Side-chain changes in a minibinder against a TIM barrel protein

The target was a xylose isomerase-like TIM barrel domain-containing protein.

Target sequence: MFKYSVSNWIYGDEKLEDTMKRLSKFGFDGVELMGEPDFYDPGEVNSLCEKYGLGVLSIAGIYTKGRDLSHPDESERKSAKDYLKKCIDFAVKVKTDVIVVVPTEVGRTKPCEDLSKWLDESKRQFDFAVESLKEVAPYAESKGVFLAIEPINRYETFLINTAEEAMKLCEAVGSPAMKIHLDTFHMNIEEKNFYDPFIMVKDLLVNVHIADSNRQAVGYGHTDFRSMVKALKEINYQRALALEPLPPVPNPYLAVKLGLYRELWDEYAKVSIERLKKLEEEV

Starting binder sequence: MFENAPPEARAAGDEMVALAAEIARGEGDPNAKFARYLDLLEEFQRVAPDDLKSLKFLSDIGVYALDMATDPAVRERGKALLDAVDRHVEDRRR

Predicted structure:
């Protein structure tokens, strides 16, 4: 059976307890916490999980400036590695074992300005990401935490866009802590279908983000969730499907940060989990 | 959100949130609204330089709002000011 969670960054600065009330009310198994360890008291997180019968099922790393594992500047990579180690410590404290990792700053869509050097620079920065992850992976291993590489679409990163590329990165690092996370919203751009990528990554898949093709709730777009559920059942997937829907506005990230369209928060969570559970039963 | 700020900073912050909401919804001219947002950010920092939580929140919002601006001069000003606010916040936390 799948586990169902929601990535709490989509609720802006809503208090964690209010988020957990929503999740408990709609029958979720847990929350995916945003990777901002300084925002949370782990003791409070654990107390709230116990109170509402929920778990922290994963941590969604937040890859802004200073958190880019592939950056050509060594000091930037050091900052990113330090951030990832803090997330590993946080994962242990909140009793979860999955951290979602994007190996570049999100929004860095070019390896360099000179187009004639893009191929060579992409290869070089792939090697920097491998080097960074080789340094951090032993720490993750010692703590029993997985670093799950998330391919994201080409309009948000130049480096890792597909399941196949994530597999190559994991292979190059060579650590048992290296795992894979797949996001259905990004897959609408980068993957051929919603079956083969899940079969390809099989035993490496430890987390999934769920949003429809227009980044809204399940069923509001054209994503083939039925094929995804077929693939996930075939590989005996038992971990989280973490919802990540956003409102249908020109800048949805800004909208959620401001708490706009909060009337959609309940609707999107409820509709999505109901439709996914129905698919899980049918397939 | 700005409850611990002086009244004039609170007013600036409230207007900034309203401007950001309009930008998020795609209402009006995002360049003009973001330029006004930046004017208010300078005012907020001047009046309430130690309200680090509010300044960080407004800077984070500003980064998303910057993505909606298309005027190169407005974008360049926005990058410079948001970076400066972030540095101010980080220096004061040490």
């Amino acid at each position: 059976m799948f586990k169902y969670s929601v990535s709490n960054w989509i609720y802006g600065d809503e208090k964690l307890e209010d988020t957990m009330k929503r999740l408990s009310k709609f029958g979720f198994d847990g929350v995916e916490l945003m990777g901002e360890p300084d925002f949370y008291d782990p003791g409070e997180v654990n107390s709230l999980c116990e109170k509402y019968g929920l778990g922290v099922l994963s941590i969604a790393g937040i890859y802004t400036k200073g958190r880019d594992l592939s950056h050509p500047d060594e000091s930037e990579r050091k900052s990113a590695k330090d951030y990832l180690k803090k997330c590993i410590d946080f994962a242990v404290k909140v009793k979860t074992d999955v951290i979602v990792v994007v190996p570049t700053e999100v929004g860095r869509t070019k390896p360099c300005e000179d187009l004639s050097k893009w191929l060579d620079e992409s290869k070089r920065q792939f090697d920097f990401a491998v080097e960074s992850l080789k340094e951090v992976a032993p720490y993750a291993e010692s703590k029993g935490v997985f670093l799950a590489i998330e391919p994201i679409n080409r309009y948000e990163t130049f480096l890792i866009n597909t399941a196949e590329e994530a597999m190559k990165l994991c292979e190059a690092v060579g650590s048992p802590a290296m795992k894979i996370h797949l996001d259905t919203f990004h897959m609408n751009i980068e993957e051929k279908n919603f079956y083969d990528p899940f079969i390809m990554v099989k035993d490496l898949l430890v987390n999934v983000h769920i949003a429809d093709s227009n980044r809204q709730a399940v069923g509001y777009g054209h994503t083939d969730f039925r094929s995804m559920v077929k693939a996930l059942k075939e590989i005996n997937y038992q971990r989280a499907l973490a919802l990540e829907p956003l409102p249908p506005v020109p800048n949805p990230y800004l909208a959620v940060k401001l708490g706009l369209y909060r009337e959609l928060w309940d609707e999107y969570a409820k509709v999505s989990i109901e439709r996914l559970k129905k698919l899980e039963e049918e397939v | 959100m700005f409850e611990n700020a002086p009244p004039e900073a609170r007013a600036a912050g409230d207007e900034m949130v309203a401007l950001a909401a309009e930008i998020a919804r795609g209402e009006g001219d995002p360049n003009a609204k973001f330029a006004r947002y930046l004017d208010l950010l300078e005012e907020f920092q001047r009046v309430a330089p130690d309200d680090l939580k509010s300044l960080k929140f407004l800077s984070d919002i500003g980064v998303y709002a910057l993505d909606m601006a298309t005027d190169p001069a407005v974008r360049e000003r926005g990058k410079a000011l948001l970076d400066a606010v972030d540095r101010h916040v980080e220096d004061r936390r040490r």

All structures and binding outcomes described here were computed, and none was measured in an experiment.

The first candidate, A20W, was expected to weaken binding relative to the starting design. In the binder's first helix, A20 had rested against the target's L258. With tryptophan there, no reliable bound arrangement was found. A leucine is a reasonable partner for an aromatic ring, but only if there is room, and the likely explanation was that a space suited to a methyl group could not take an indole. The starting design remained the incumbent, the best design so far.

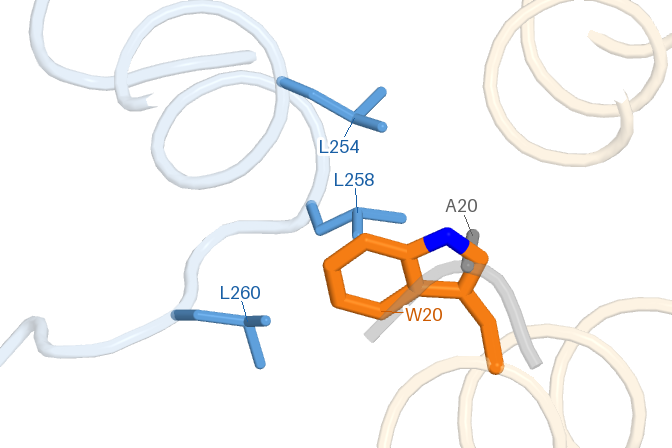
A20W near the target's L254, L258 and L260, with the old side chain in gray, the new one in orange and target residues in blue. Throughout, dashed lines are the polar contacts of just the one model drawn; the text goes by what most predictions agree on, which may be fewer bonds.

The binder bearing I61W was predicted to stick to the target less well than the incumbent. I61, in the binder's third helix, had lain against L254, K257 and L258, which belong to a helical stretch of the target. The tryptophan version could not be placed on the target with confidence. Its rigid double ring was probably too bulky for this hydrophobic patch, and the change was dropped.

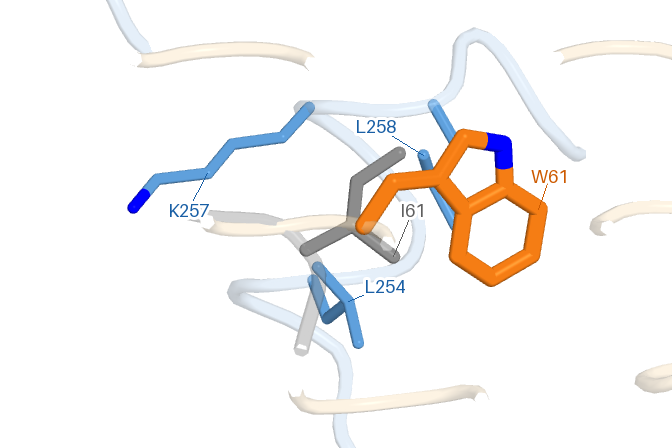
I61W beside the target's L254, K257 and L258.

For the R25V variant, the modelled interface bound far better. R25, in the first helix, had leaned on Y261 in a target loop. Valine kept that contact and also reached the target's V249, although the salt bridge between binder D60 and target K257 was lost. Arginine is long, flexible and charged, and a compact side chain plausibly settled against these loop residues at less cost. R25V entered the incumbent.

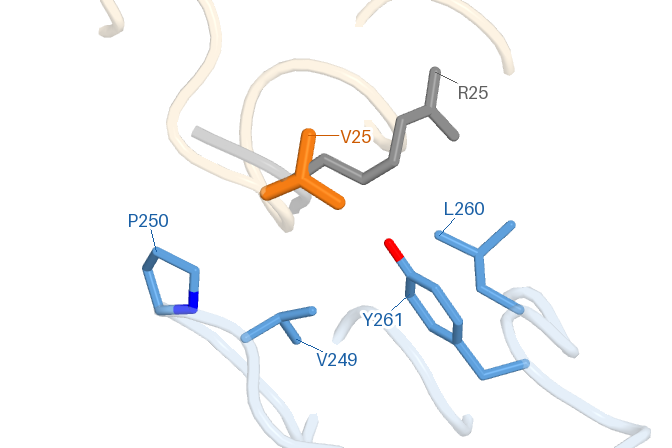
R25V among the target's V249, P250, L260 and Y261.

V63D + M68D + A69I, when placed in the incumbent, shifted predicted binding favorably. M68, in the third helix, had touched the target's loop residues P250 and N251. Aspartate gave up P250 but stayed against N251 and formed a hydrogen bond with it, a natural pairing of a carboxylate with an amide. Position 63 in the same helix and position 69 in the following loop made no lasting contact with the target before or after. The new hydrogen bond was an attractive explanation, but no candidate separated the changes, so the gain belonged to the set. All three were carried forward.

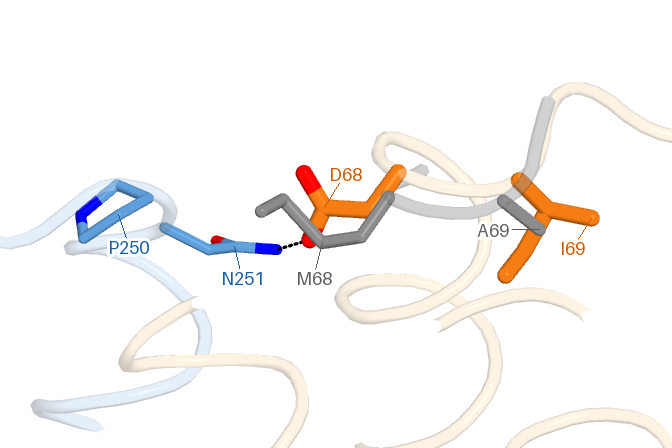
M68D and A69I, shown with the target's P250 and N251.

D83S was expected to leave binding about as it was. D83, in the binder's fourth helix, had no persistent contact with the target, whereas serine made a hydrogen bond to K65 in a target loop. A hydrogen bond to a flexible lysine often gains little, because water serves both partners nearly as well, and that may have been the case here. The incumbent kept D83.

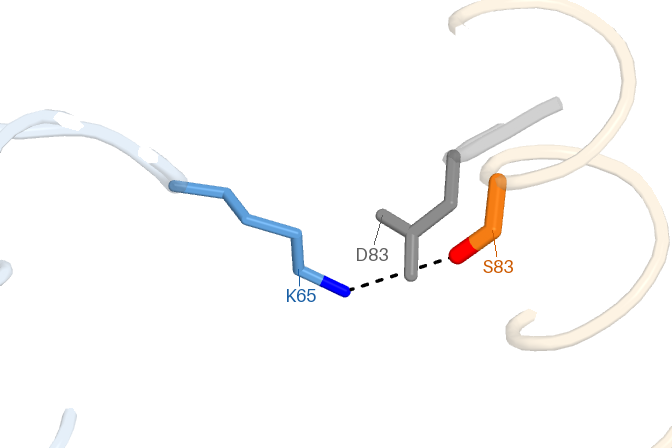
D83S and the target's K65.

The binder bearing A24S held the target less well than the incumbent in the prediction. A24, in the first helix, sat against the target's L254 and A255, and its backbone was hydrogen bonded to the backbone of N251. Serine retained all of this, so the contacts alone did not explain the loss. One possibility was that its hydroxyl paid to shed water in a tight, nonpolar spot and found no partner in return. Alanine stayed.

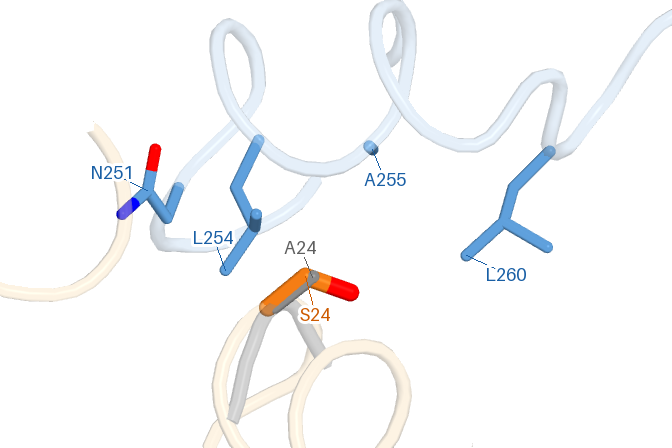
A24S with the target's N251, L254, A255 and L260.

For the R10Q variant, computed binding was essentially no different. Position 10 lay in the first helix, away from the target, and neither arginine nor glutamine made a steady contact. Removing a positive charge so far from the interface apparently mattered little, and the change was not kept.

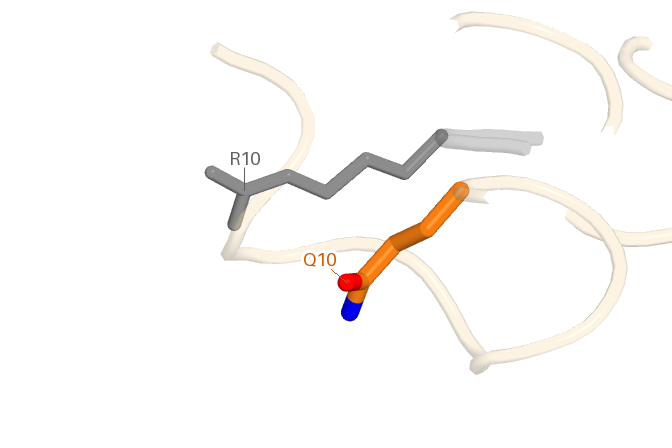
R10Q, with no target residue close enough to be drawn.

I61A, when placed in the incumbent, moved predicted binding in a favorable direction. Where isoleucine had pressed against the target's L254, K257 and L258, alanine only grazed them. Giving up hydrophobic contact usually costs something, but a side chain can also hold two surfaces apart. Together with the tryptophan result, this suggested that position 61 was crowded and that trimming it let the surrounding residues fit better. I61A joined the incumbent.

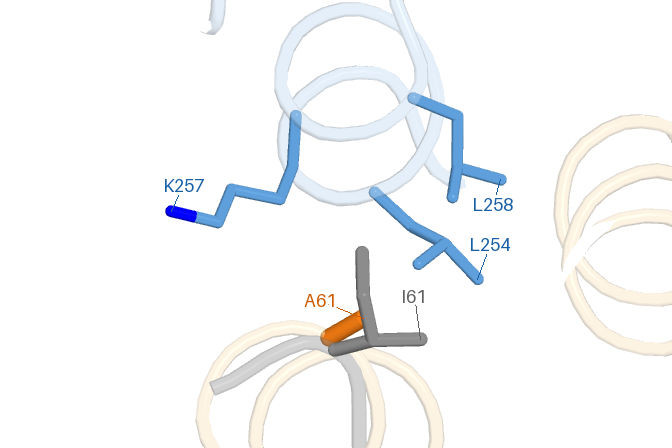
I61A beside the target's L254, K257 and L258.

V25N was expected to leave binding roughly unchanged. Valine had made nonpolar contact with the target's Y261, and asparagine replaced this with a hydrogen bond to the same residue. Tyrosine offers both a ring and a hydroxyl, so it can suit either kind of neighbor. Since valine and asparagine fared alike, the earlier gain over arginine probably owed more to shorter length or loss of charge than to hydrophobicity. The incumbent retained V25.

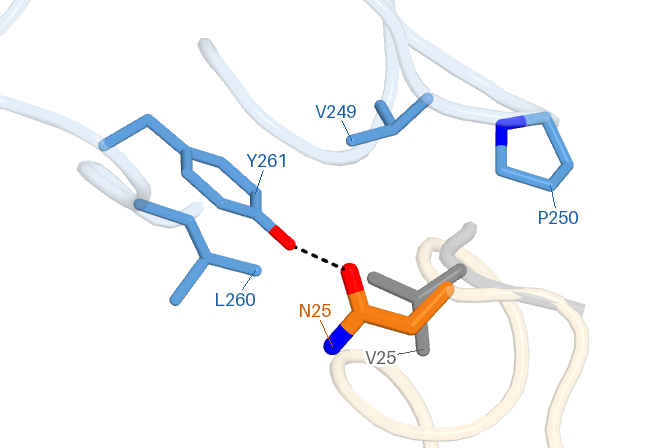
V25N among the target's V249, P250, L260 and Y261.

The binder bearing F57M was modelled as sticking worse than the incumbent. F57, in the third helix, had rested on the target's K257 and L258. Methionine only brushed K257 and no longer reached L258. Salt bridges appeared elsewhere, from binder R87 to target E76 and from binder R93 to target D38, but the design still fell behind. A flat, rigid ring seemed to cover the leucine and the lysine's hydrocarbon stem better than a flexible chain did, and F57 was retained.

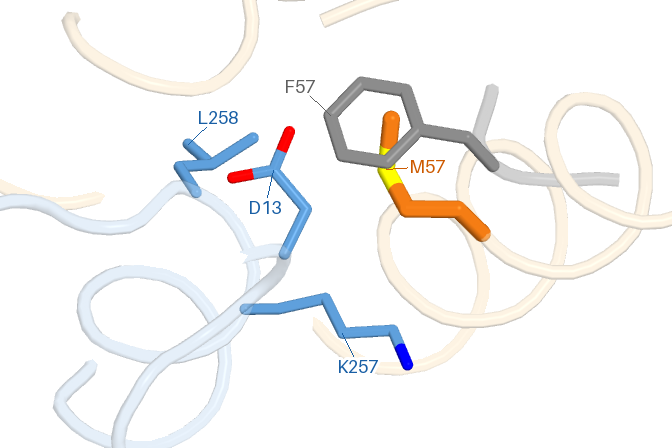
F57M with the target's D13, K257 and L258.

For the A61L variant, the interface was predicted to bind worse. Leucine restored close contact with the target's L254, K257 and L258, which alanine had scarcely reached. At the same time binder A21 lost its contact with target L260, and the salt bridge from binder D60 to target K257, present again in the incumbent, broke. These losses supported the idea that bulk at position 61 wedged the partners apart, so that more contact at one residue meant a poorer fit nearby. A61 stayed.

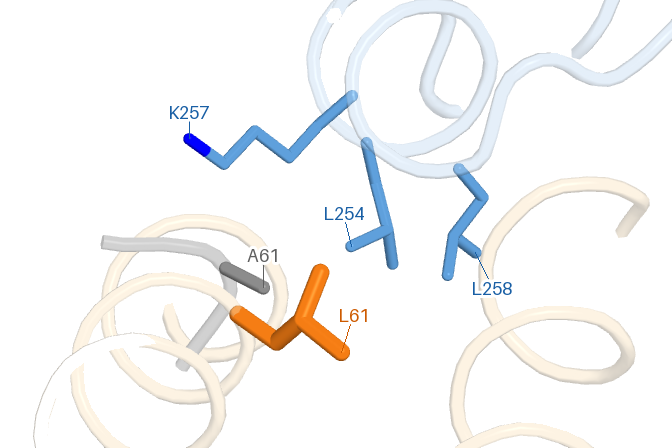
A61L beside the target's L254, K257 and L258.

A20W, when placed in the current incumbent, shifted predicted binding very unfavorably. By now A20 touched the target's L254 as well as L258, and tryptophan again left the binder without a dependable placement. The intervening changes, including the smaller side chain at position 61, had evidently not made room for it. The change was discarded.

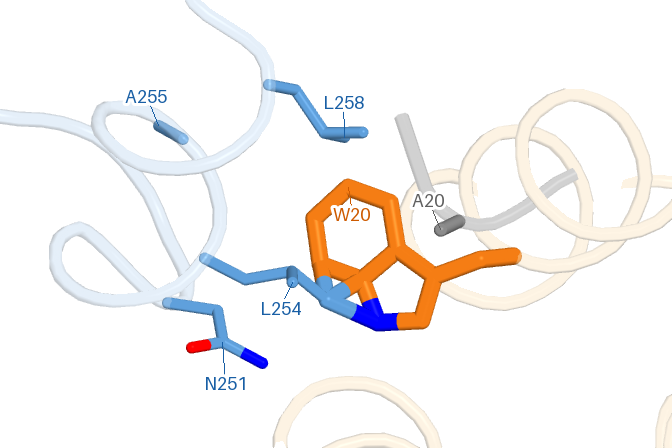
A20W with the target's N251, L254, A255 and L258.

D83Q was expected to make little difference to binding. In this incumbent D83 made only glancing contact with the target's K65, and glutamine did the same. Aspartate, serine and glutamine had now performed comparably, which suggested that this edge of the interface depended little on the charge or length of a polar side chain. The incumbent was unchanged.

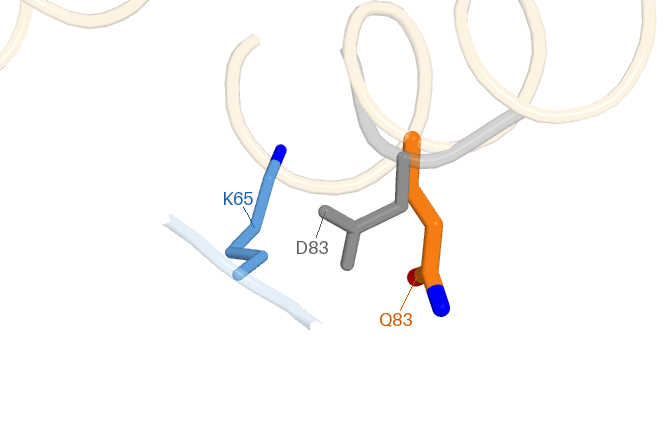
D83Q and the target's K65.

The binder bearing I23L + V25W + F57Y was predicted to stick less well than the incumbent. In the first helix, I23 had lain against the target's L254, while leucine made no steady contact. Tryptophan at position 25 left Y261 and only skimmed L260. In the third helix, tyrosine at position 57 stayed against K257 and hydrogen bonded to its backbone, but lost L258.

The whole binder also shifted. Its K53 and K56 met the target's F39, and K56 formed a salt bridge with the target's E36. Meanwhile binder A20 lost L254, A21 lost L260, and A24 lost its backbone hydrogen bond with N251. The new contacts apparently could not make up for the displaced first helix, although no single change could be blamed. None of the three was kept.

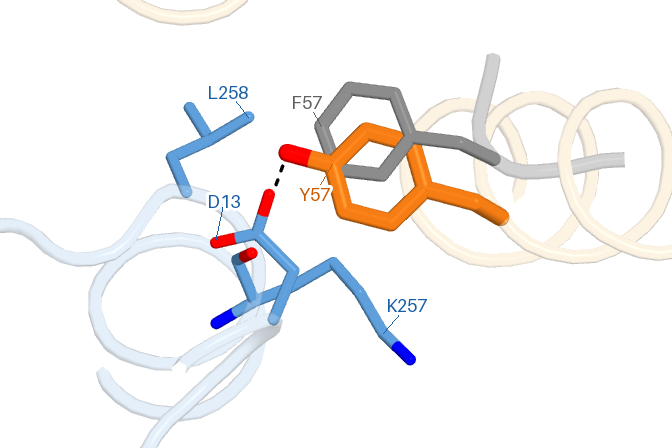
F57Y, one of this candidate's changes, with the target's D13, K257 and L258.

The best design overall carried R25V + I61A + V63D + M68D + A69I. Its interface was modelled with confidence, and it was predicted to bind far better than the starting design.

Final binder sequence: MFENAPPEARAAGDEMVALAAEIAVGEGDPNAKFARYLDLLEEFQRVAPDDLKSLKFLSDAGDYALDDITDPAVRERGKALLDAVDRHVEDRRR

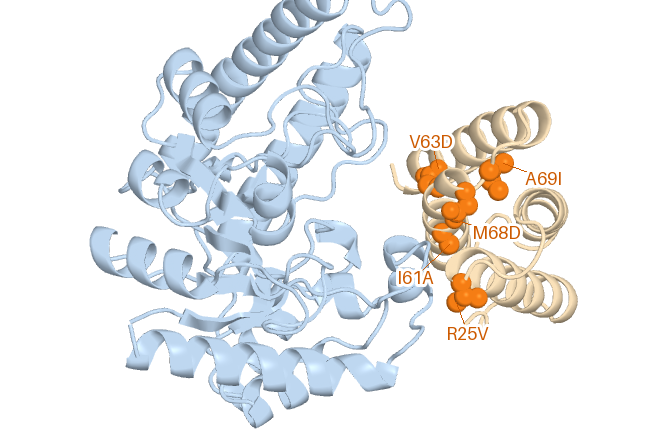
The whole final complex, with the target in pale blue, the binder in pale orange and the side chains that differ from the start as orange spheres.

Overall, the predictions favored a binder whose first and third helices fitted closely around the target's stretch from P250 to Y261. In the first helix, A20 met L254 and L258, A21 met L260, I23 met L254, and A24 met L254 and A255 while bonding to the N251 backbone. Alanine was preferred to tryptophan at position 20 and to serine at position 24. Position 25, facing Y261, did best with a compact, uncharged side chain, either valine or asparagine.

In the third helix, the predictions favored phenylalanine at position 57 over the target's K257 and L258, and a small alanine at position 61. D60 supplied a negative charge for K257, and Y64 lay along Y253, L254 and K257 with a backbone hydrogen bond to N251, although neither position was varied. D68 offered N251 a polar partner, but was tested only alongside other changes. The changes tried at positions 10 and 83 made little difference. The things to avoid, by these predictions, were bulk at positions 20 and 61, a hydroxyl at 24, arginine at 25, methionine at 57, and trading the close central fit for new salt bridges at the margins.